# Nanobody substitutions against xanthine phosphoribosyltransferase

The binder covers a patch of xanthine phosphoribosyltransferase from Agathobacter rectalis where the end of an N-terminal helix lies beside two C-terminal strands and the turn between them. All structures and binding outcomes here come from prediction, and none has been measured.

Target sequence: MKELQDRILKDGQVIGTNILKVNKFINHQVDPVLMEHIGEDFANHFADKGITKVVTIESSGIAPALMAAAKMNVPLVILKKQPSKTLHNDLYQTQVTSFTTEKSYELTLSRDVISEDDNILLIDDFMADGEAATGAIRLLRMAHATVAGIGILIEKSFQPGRRKINEQGYEVYSLARIKYMDEYQIDFIEEN

Starting nanobody sequence: QVQLQESGGGLVQAGGSLRLSCTTSGFTEGIKFSSWFRQAPGEEREFVGAITGSGSSTDYADSVKGRFTISRDNAKNTFYLQMNSLKTEDTAVYYCAAVGKLRGNRYDPDQYDYWGQGTQVTVSS

Modelled complex:
């Protein structure tokens, strides 16, 4: 998506070779017009997949996922994070280890908002090593729901996330794929 | 619109020092990094060094590393090239330049959005 690539080049900040800050338009301040256009791009790409619900992970994935859900006229389901391993009868739960902090958290899905009849579009803001997306897929498998597509705003294509998800049998559609970055430049892959 | 203006060029003896200034004006908030280039007669523009908008990172051509230092004063919208241990091969027109986007190769003059007019530096033997 050219508009997102251009915004990353204009307002993004690279730290070293591994950190891209998008504070000004995605995850601390949200540009609602950009989020609307992102939602339309996902909705158009997945229009023929029979999507019944959009699923995202709190917090920064909510804005673009809501815009996609609104365009597709389906509910948005939000996966919640908790620090405790306490079991809850009303939740599906799985453990995820954060790539950047090496800390573990529980990713949760409410049992009453998902069913085996659901055809899911999973949307997240970033993909790097694929651990968050893998955890979300595990939860959706526990619910016997179908993952019909995965949409990513920004993919760090120099990391293994896409390959890991492809090896699980899922395809990834990414709006901005970063081949290389440093504090002076960002190079994109043009294929989604 | 962003405007750049160099100052501080002149004649200096080999082994001497000179400090160039580049003052920026206009909508400077969008500048991602700034650079110095130089051009000797009959040659292409050559990268000298770069500094990020925050001043957090600098980069230098091998031919000037250890002799030249780039710094900036964001309160004055100015960045500097301190040239020490000058050599006759440093004789050139020096240009300041800036980019508004993270793109391309910082060593390529065609990647720069904004240019100053140039200032002559002449190093005599």
């Amino acid at each position: 998506m050219k508009e997102l690539q251009d915004r990353i080049l204009k307002d993004g900040q690279v730290i070293g070779t591994n950190i891209l800050k998008v504070n000004k338009f995605i995850n601390h301040q949200v540009d609602p017009v950009l989020m609307e256009h992102i939602g339309e791009d996902f909705a158009n790409h997945f229009a023929d997949k029979g999507i019944t619900k959009v699923v995202t992970i709190e917090s920064s994935g909510i804005a673009p996922a809501l815009m996609a859900a609104a365009k597709m006229n389906v509910p948005l389901v939000i996966l919640k994070k908790q620090p405790s391993k306490t079991l809850h009868n009303d939740l599906y739960q799985t453990q995820v280890t954060s790539f950047t902090t090496e800390k573990s958290y529980e990713l949760t899905l409410s049992r009453d908002v998902i069913s085996e009849d659901d055809n899911i579009l999973l949307i997240d803001d970033f993909m790097a090593d694929g651990e968050a997306a893998t955890g979300a897929i595990r939860l959706l498998r526990m619910a016997h729901a179908t993952v019909a597509g995965i949409g990513i705003l920004i993919e760090k294509s120099f990391q293994p996330g896409r390959r890991k998800i492809n090896e699980q049998g899922y395809e990834v559609y990414s709006l901005a794929r970063i081949k290389y970055m440093d504090e002076y430049q960002i190079d994109f892959i043009e294929e989604n | 619109q962003v405007q750049l203006q160099e100052s501080g060029g002149g004649l200096v003896q080999a082994g001497g020092s000179l400090r160039l200034s580049c003052t920026t004006s206009g909508f400077t908030e969008g500048i991602k990094f700034s650079s110095w280039f130089r051009q000797a007669p009959g040659e292409e523009r050559e990268f000298v060094g770069a500094i990020t908008g925050s001043g957090s990172s600098t980069d230098y051509a091998d031919s000037v590393k250890g002799r030249f230092t780039i710094s900036r004063d964001n309160a004055k919208n100015t960045f500097y090239l301190q040239m020490n241990s000058l050599k006759t091969e440093d004789t050139a027109v020096y240009y300041c330049a800036a980019v508004g986007k993270l793109r391309g190769n910082r060593y390529d003059p065609d990647q720069y959005d904004y240019w100053g007019q140039g200032t002559q530096v002449t190093v005599s033997s």

Numbering runs sequentially along each chain and follows no antibody scheme. The target's helix presents L9 and K10, its turn E183 and Y184, and its strands D182 and Q185 through F188. In the starting design, which is the first lead, binder F33, A50, T52, L102 and R106 surround target Y184, while binder K32, K101 and L102 reach the helix.

## Mutant 1: D59N and L102K

Binder D59 in CDR2 only grazes target Y184. L102 in CDR3 shares a backbone hydrogen bond with target L9 and rests against L9, Y184, Q185 and I186.

With D59N and L102K, the binder is predicted to bind less tightly, and the lead stands. The mutant cannot be placed reliably on the target. A charged lysine in a largely hydrophobic site is the likelier cause, although neither substitution is tested alone.

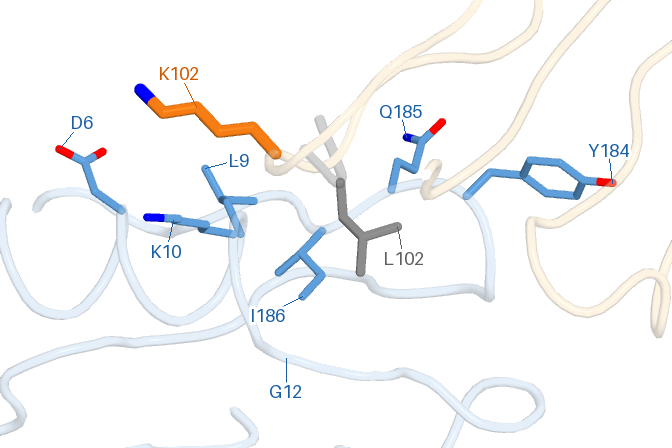
L102K laid onto the earlier pose, with the old side chain in gray, the new one in orange, and target D6, L9, K10, G12, Y184, Q185 and I186 in blue. These views use one predicted model apiece and draw its polar contacts as dashes; only those that persist from model to model count as bonds in the text.

## Mutant 2: A50I and R106V

Binder A50 in CDR2 and R106 in CDR3 both lie against target Y184, and R106 also forms a salt bridge with target D182.

This variant has lower predicted affinity than the current lead and is dropped. No dependable complex emerges. Isoleucine may crowd the tyrosine, and valine lacks arginine's reach and charge, so either could be responsible.

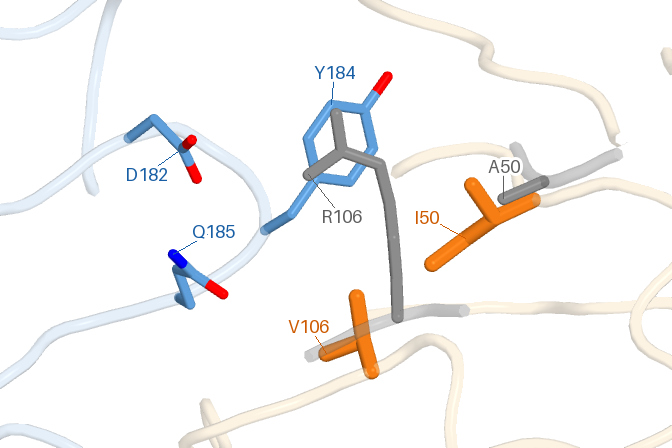
R106V and A50I with target D182, Y184 and Q185.

## Mutant 3: S56V and R106Y

Binder S56 in CDR2 makes marginal contact with target E183, while R106 spans target D182 and Y184.

As a result of S56V and R106Y, computed affinity decreases, so the lead is unchanged. The binding geometry is uncertain. A rigid, neutral ring may be a poor replacement for flexible arginine, but S56V could also contribute.

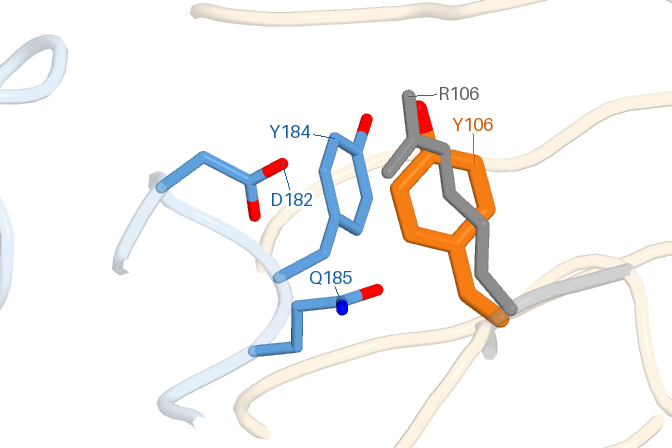
R106Y laid onto the earlier pose, with target D182, Y184 and Q185.

## Mutant 4: G104I

Binder G104 in CDR3 hydrogen-bonds through its backbone to target Q185.

With G104I, modelled binding is weaker, and glycine stays. There is no trustworthy pose to inspect. In this sequence context, the loop may need glycine's flexibility or lack room for a side chain.

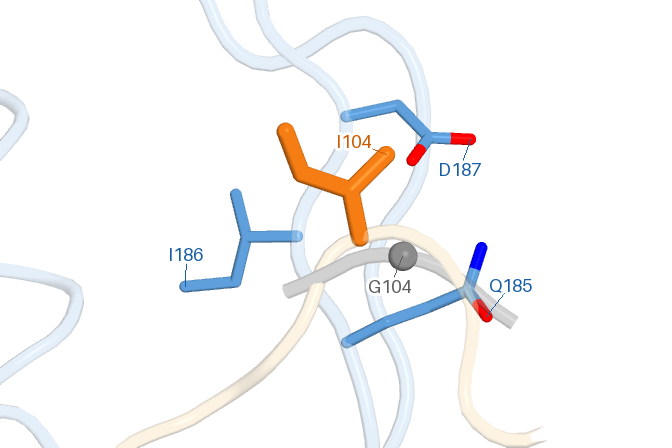
G104I with target Q185, I186 and D187.

## Mutant 5: G104Y

The same binder glycine, with its backbone bond to target Q185, now becomes aromatic.

Variant G104Y falls below the current lead in predicted affinity and is set aside. Its placement is also unresolved. Similar results from two differently shaped residues suggest that this version of CDR3 accommodates bulk poorly here.

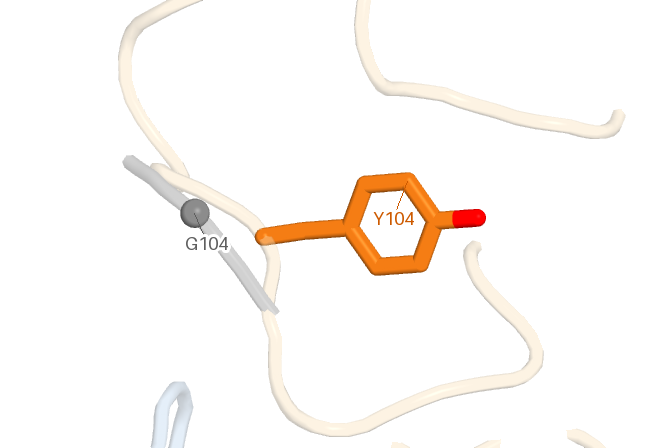
G104Y, with no target residue near enough to be drawn.

## Mutant 6: S56H

Binder S56, which only brushes target E183, is replaced by the larger histidine.

After S56H, predicted affinity holds, and the current lead is retained. H56 has no persistent target contact. Elsewhere, binder T52 gains contact with target E183, and binder R106 loses its salt bridge to target D182. These shifts may offset each other, or the salt bridge may contribute little.

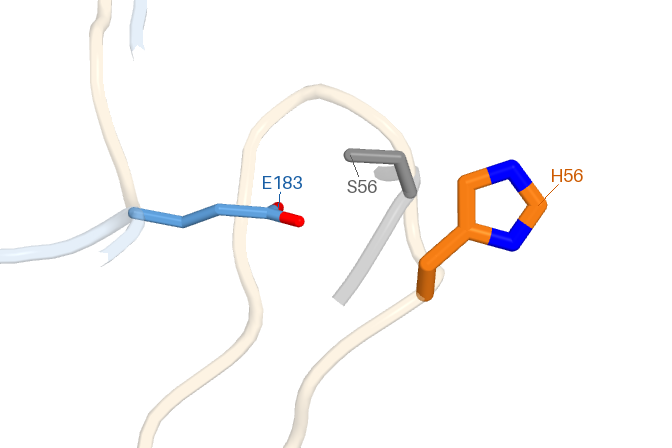
S56H with target E183.

## Mutant 7: R106V

Binder R106, the partner of target D182 and Y184, is now changed alone.

With R106V, the binder is expected to bind less tightly, so arginine stays. No reliable pose is found. Since mutant 6 loses the salt bridge at no net cost, arginine probably offers more than charge, perhaps the long side chain that lies along Y184.

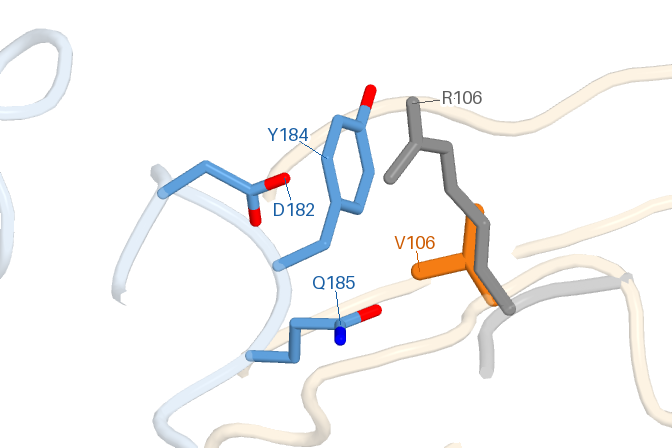
R106V laid onto the earlier pose, with target D182, Y184 and Q185.

## Mutant 8: T52W and G100D

Binder T52 in CDR2 sits against target Y184, and G100 in CDR3 skims target K10.

The double mutant shows decreased computed affinity and is not kept. Its contacts cannot be assigned with confidence. Tryptophan may be too large beside Y184, or aspartate may disturb CDR3, and the two effects cannot be separated.

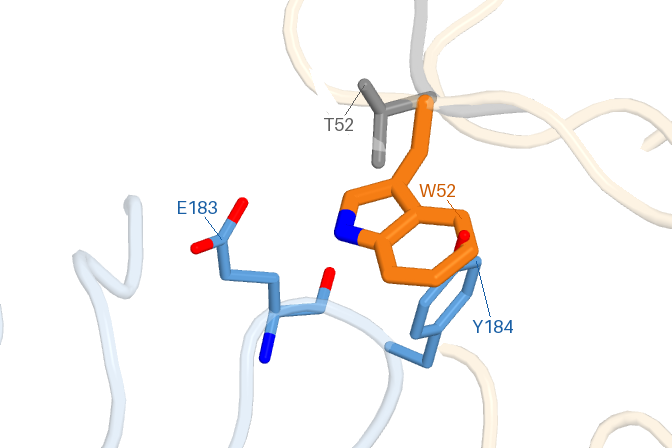
T52W laid onto the earlier pose, with target E183 and Y184.

## Mutant 9: F33G

Binder F33 in CDR1 contacts target Y184.

As a result of F33G, predicted affinity decreases, and the lead stands. The model settles on no clear complex. Removing the side chain probably takes away one hydrophobic wall of the pocket around the tyrosine, and may loosen CDR1.

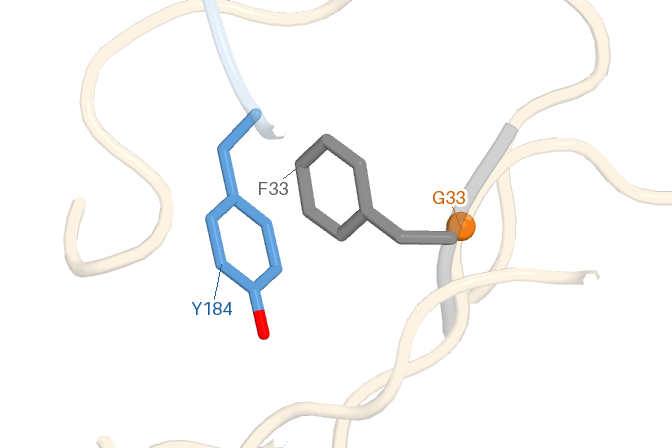
F33G laid onto the earlier pose, with target Y184.

## Mutant 10: F33I and R103I

Binder F33 borders target Y184, while R103 in CDR3 has only glancing contact with target L9, Y184 and Q185.

With F33I and R103I, the binder is predicted to bind more tightly, and this mutant becomes the current lead. I33 keeps the Y184 contact, and I103 forms backbone-to-backbone hydrogen bonds with target Y184 and I186. The backbones of binder A50 and T58 gain bonds to Y184, and binder E29 gains a salt bridge to target K10, while binder K101 leaves target L9. A β-branched residue at 103 may favor the extended shape needed to pair with a strand, though neither substitution can be credited alone.

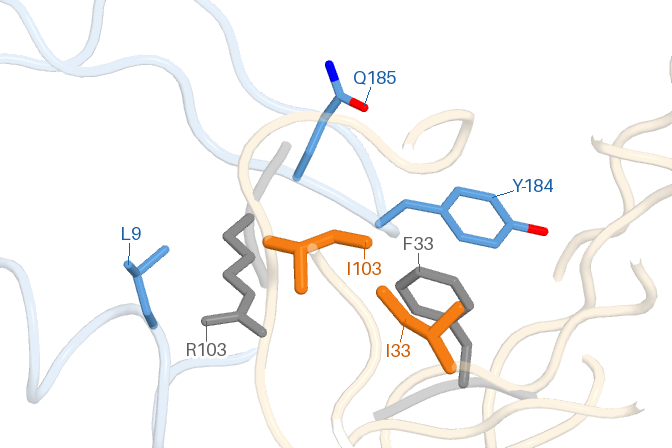
R103I and F33I with target L9, Y184 and Q185.

## Mutant 11: G104I

Binder G104, whose backbone bonds to target Q185, is again replaced by isoleucine, now alongside I33 and I103.

This variant has higher predicted affinity than the current lead and replaces it. I104 settles against target L9, while the binder's E29 salt bridge and A50 backbone bond disappear. The same substitution is unfavorable in mutant 4, so its effect depends on the background. The new backbone pairing at 103 plausibly positions it to reach the helix.

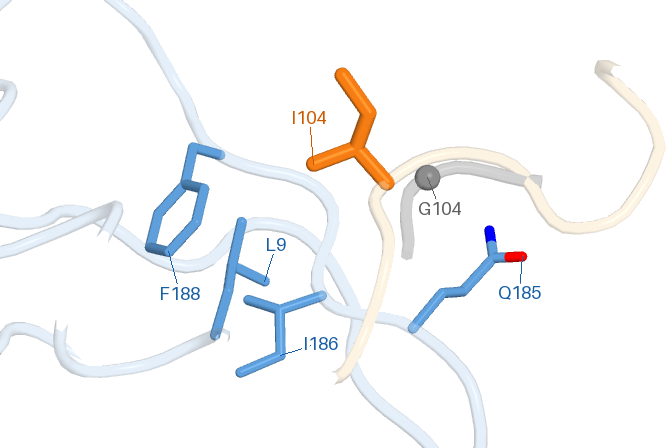
G104I with target L9, Q185, I186 and F188.

## Mutant 12: A50W

Binder A50 meets target Y184 with a side chain of just one methyl group.

As a result of A50W, computed affinity drops sharply, and alanine stays. W50 finds no stable target contact. Hydrogen bonds from binder K32, S56 and S57 to target G12, E183 and Y184, respectively, are lost. Instead, K32 bonds to the E183 backbone, and binder L102 and I104 reach target V14 and F188. The pattern suggests that the bulky indole pushes the binder into a different seating.

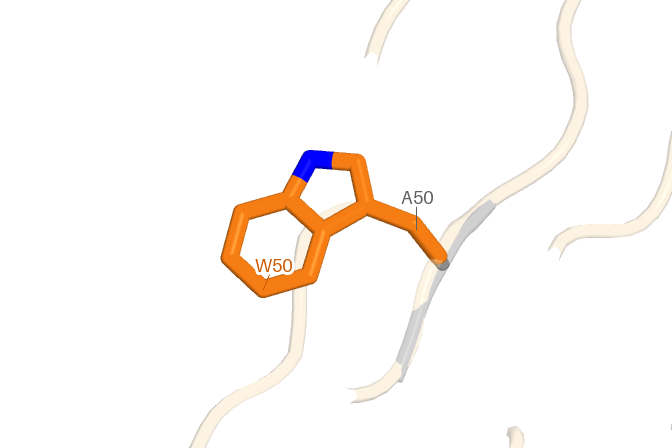
A50W with the old binder laid onto the new pose and no target residue near enough to be drawn.

## Mutant 13: A50M

Binder A50, beside target Y184, next receives a long, flexible side chain.

With A50M, predicted binding is far weaker, and the lead is unchanged. M50 still touches Y184 and binder I103 gains contact with target Q185, but binder R106 no longer lies against the tyrosine. Methionine may compete with arginine for space, although these modest changes do not fully explain so large a loss.

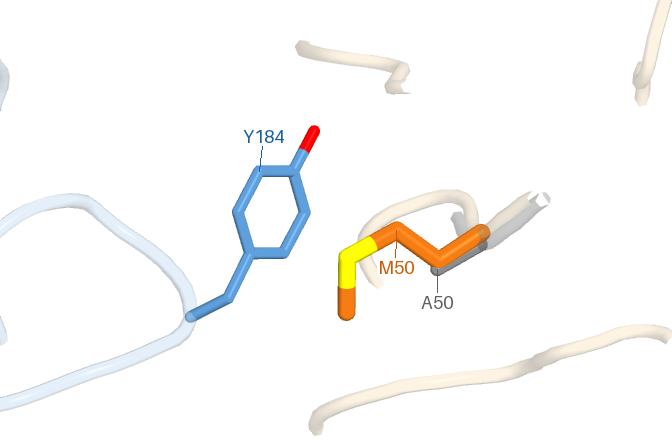
A50M with target Y184.

## Mutant 14: I33V and I104Y

Binder I33 rests on target Y184, and I104 on target L9.

This variant roughly matches the current lead in predicted affinity and is not carried forward. V33 preserves the Y184 contact. Y104 touches target L9 and F188, and its backbone bonds to Q185. Both positions seem to accept other hydrophobic shapes, although a gain at one could mask a loss at the other.

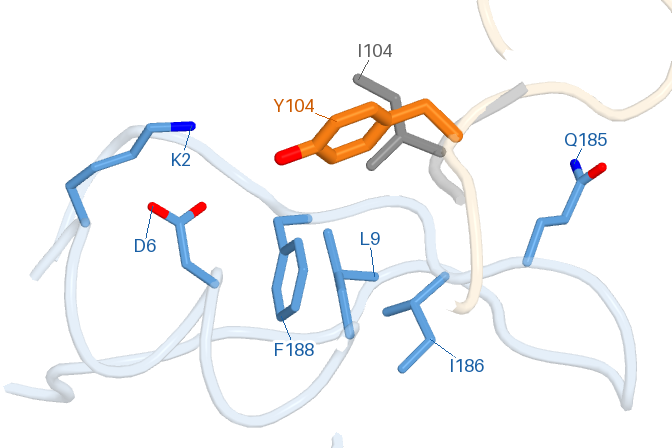
I104Y with target K2, D6, L9, Q185, I186 and F188.

## Mutant 15: I103V

Binder I103 pairs its backbone with those of target Y184 and I186.

As a result of I103V, predicted affinity increases, giving a new lead. V103 makes the same hydrogen bonds, so the contacts do not explain the gain. Valine keeps the β-branch with one carbon fewer and may simply fit more easily.

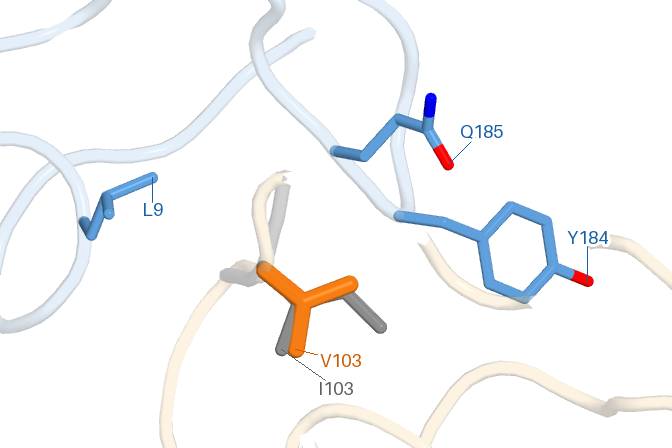
I103V with target L9, Y184 and Q185.

## Mutant 16: A50G and I104L

Binder A50 adjoins target Y184, and I104 leans on target L9.

With A50G and I104L, the binder is predicted to bind about as tightly, so the lead stays. G50 makes a backbone hydrogen bond to Y184, L104 touches target L9 and F188, and binder V103 gains contact with target Q185. Binder S57 and T58 each lose a hydrogen bond to Y184, which may balance those additions.

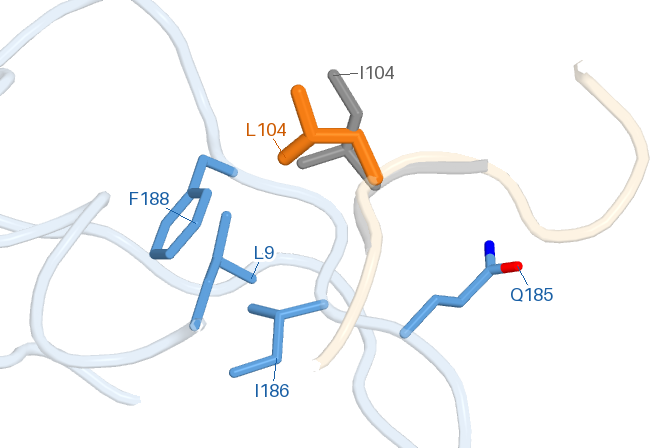
I104L with target L9, Q185, I186 and F188.

## The final design and what the target asks of a binder

The best design is mutant 15, which carries F33I, R103V and G104I relative to the start. Its predicted binding is far stronger than the starting nanobody's, and its interface is modelled with confidence.

Final sequence: QVQLQESGGGLVQAGGSLRLSCTTSGFTEGIKISSWFRQAPGEEREFVGAITGSGSSTDYADSVKGRFTISRDNAKNTFYLQMNSLKTEDTAVYYCAAVGKLVINRYDPDQYDYWGQGTQVTVSS

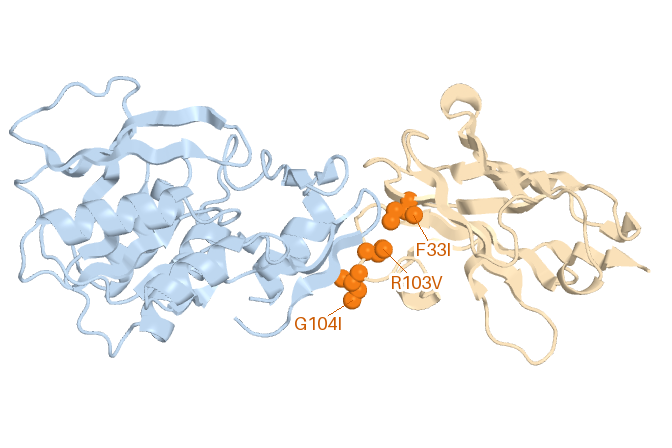
The whole final complex, with the target in pale blue, the binder in pale orange, and side chains that differ from the start as orange spheres.

The predictions favor a close-fitting pocket around target Y184, lined by binder I33, A50, T52, S57, D59, L102 and R106, with hydrogen bonds from S57 and T58. Position 33 suits a hydrophobic side chain that need not be aromatic, and position 50 a very small one. Arginine is preferred at 106, where it lies along Y184 and also bonds to target D182 and Q185. At the rim, binder K32 and S56 hydrogen-bond to target G12 and E183.

In CDR3, the predictions favor a hydrophobic stretch that bridges helix and strand. Binder L102 bonds to the backbone of target L9 and fills the space between L9, Y184 and I186. A compact β-branched residue at 103 pairs with the target backbone. Position 104 benefits from a hydrophobic side chain against L9, a benefit seen only after 33 and 103 have changed.

The predictions disfavor bulk at binder position 50 most strongly, and also glycine at 33 and valine at 106. Lysine at 102, tryptophan at 52 and tyrosine at 106 are suspect, though each appears only in a double mutant. Reaching farther to target F188 brings no clear predicted benefit in the combinations tried.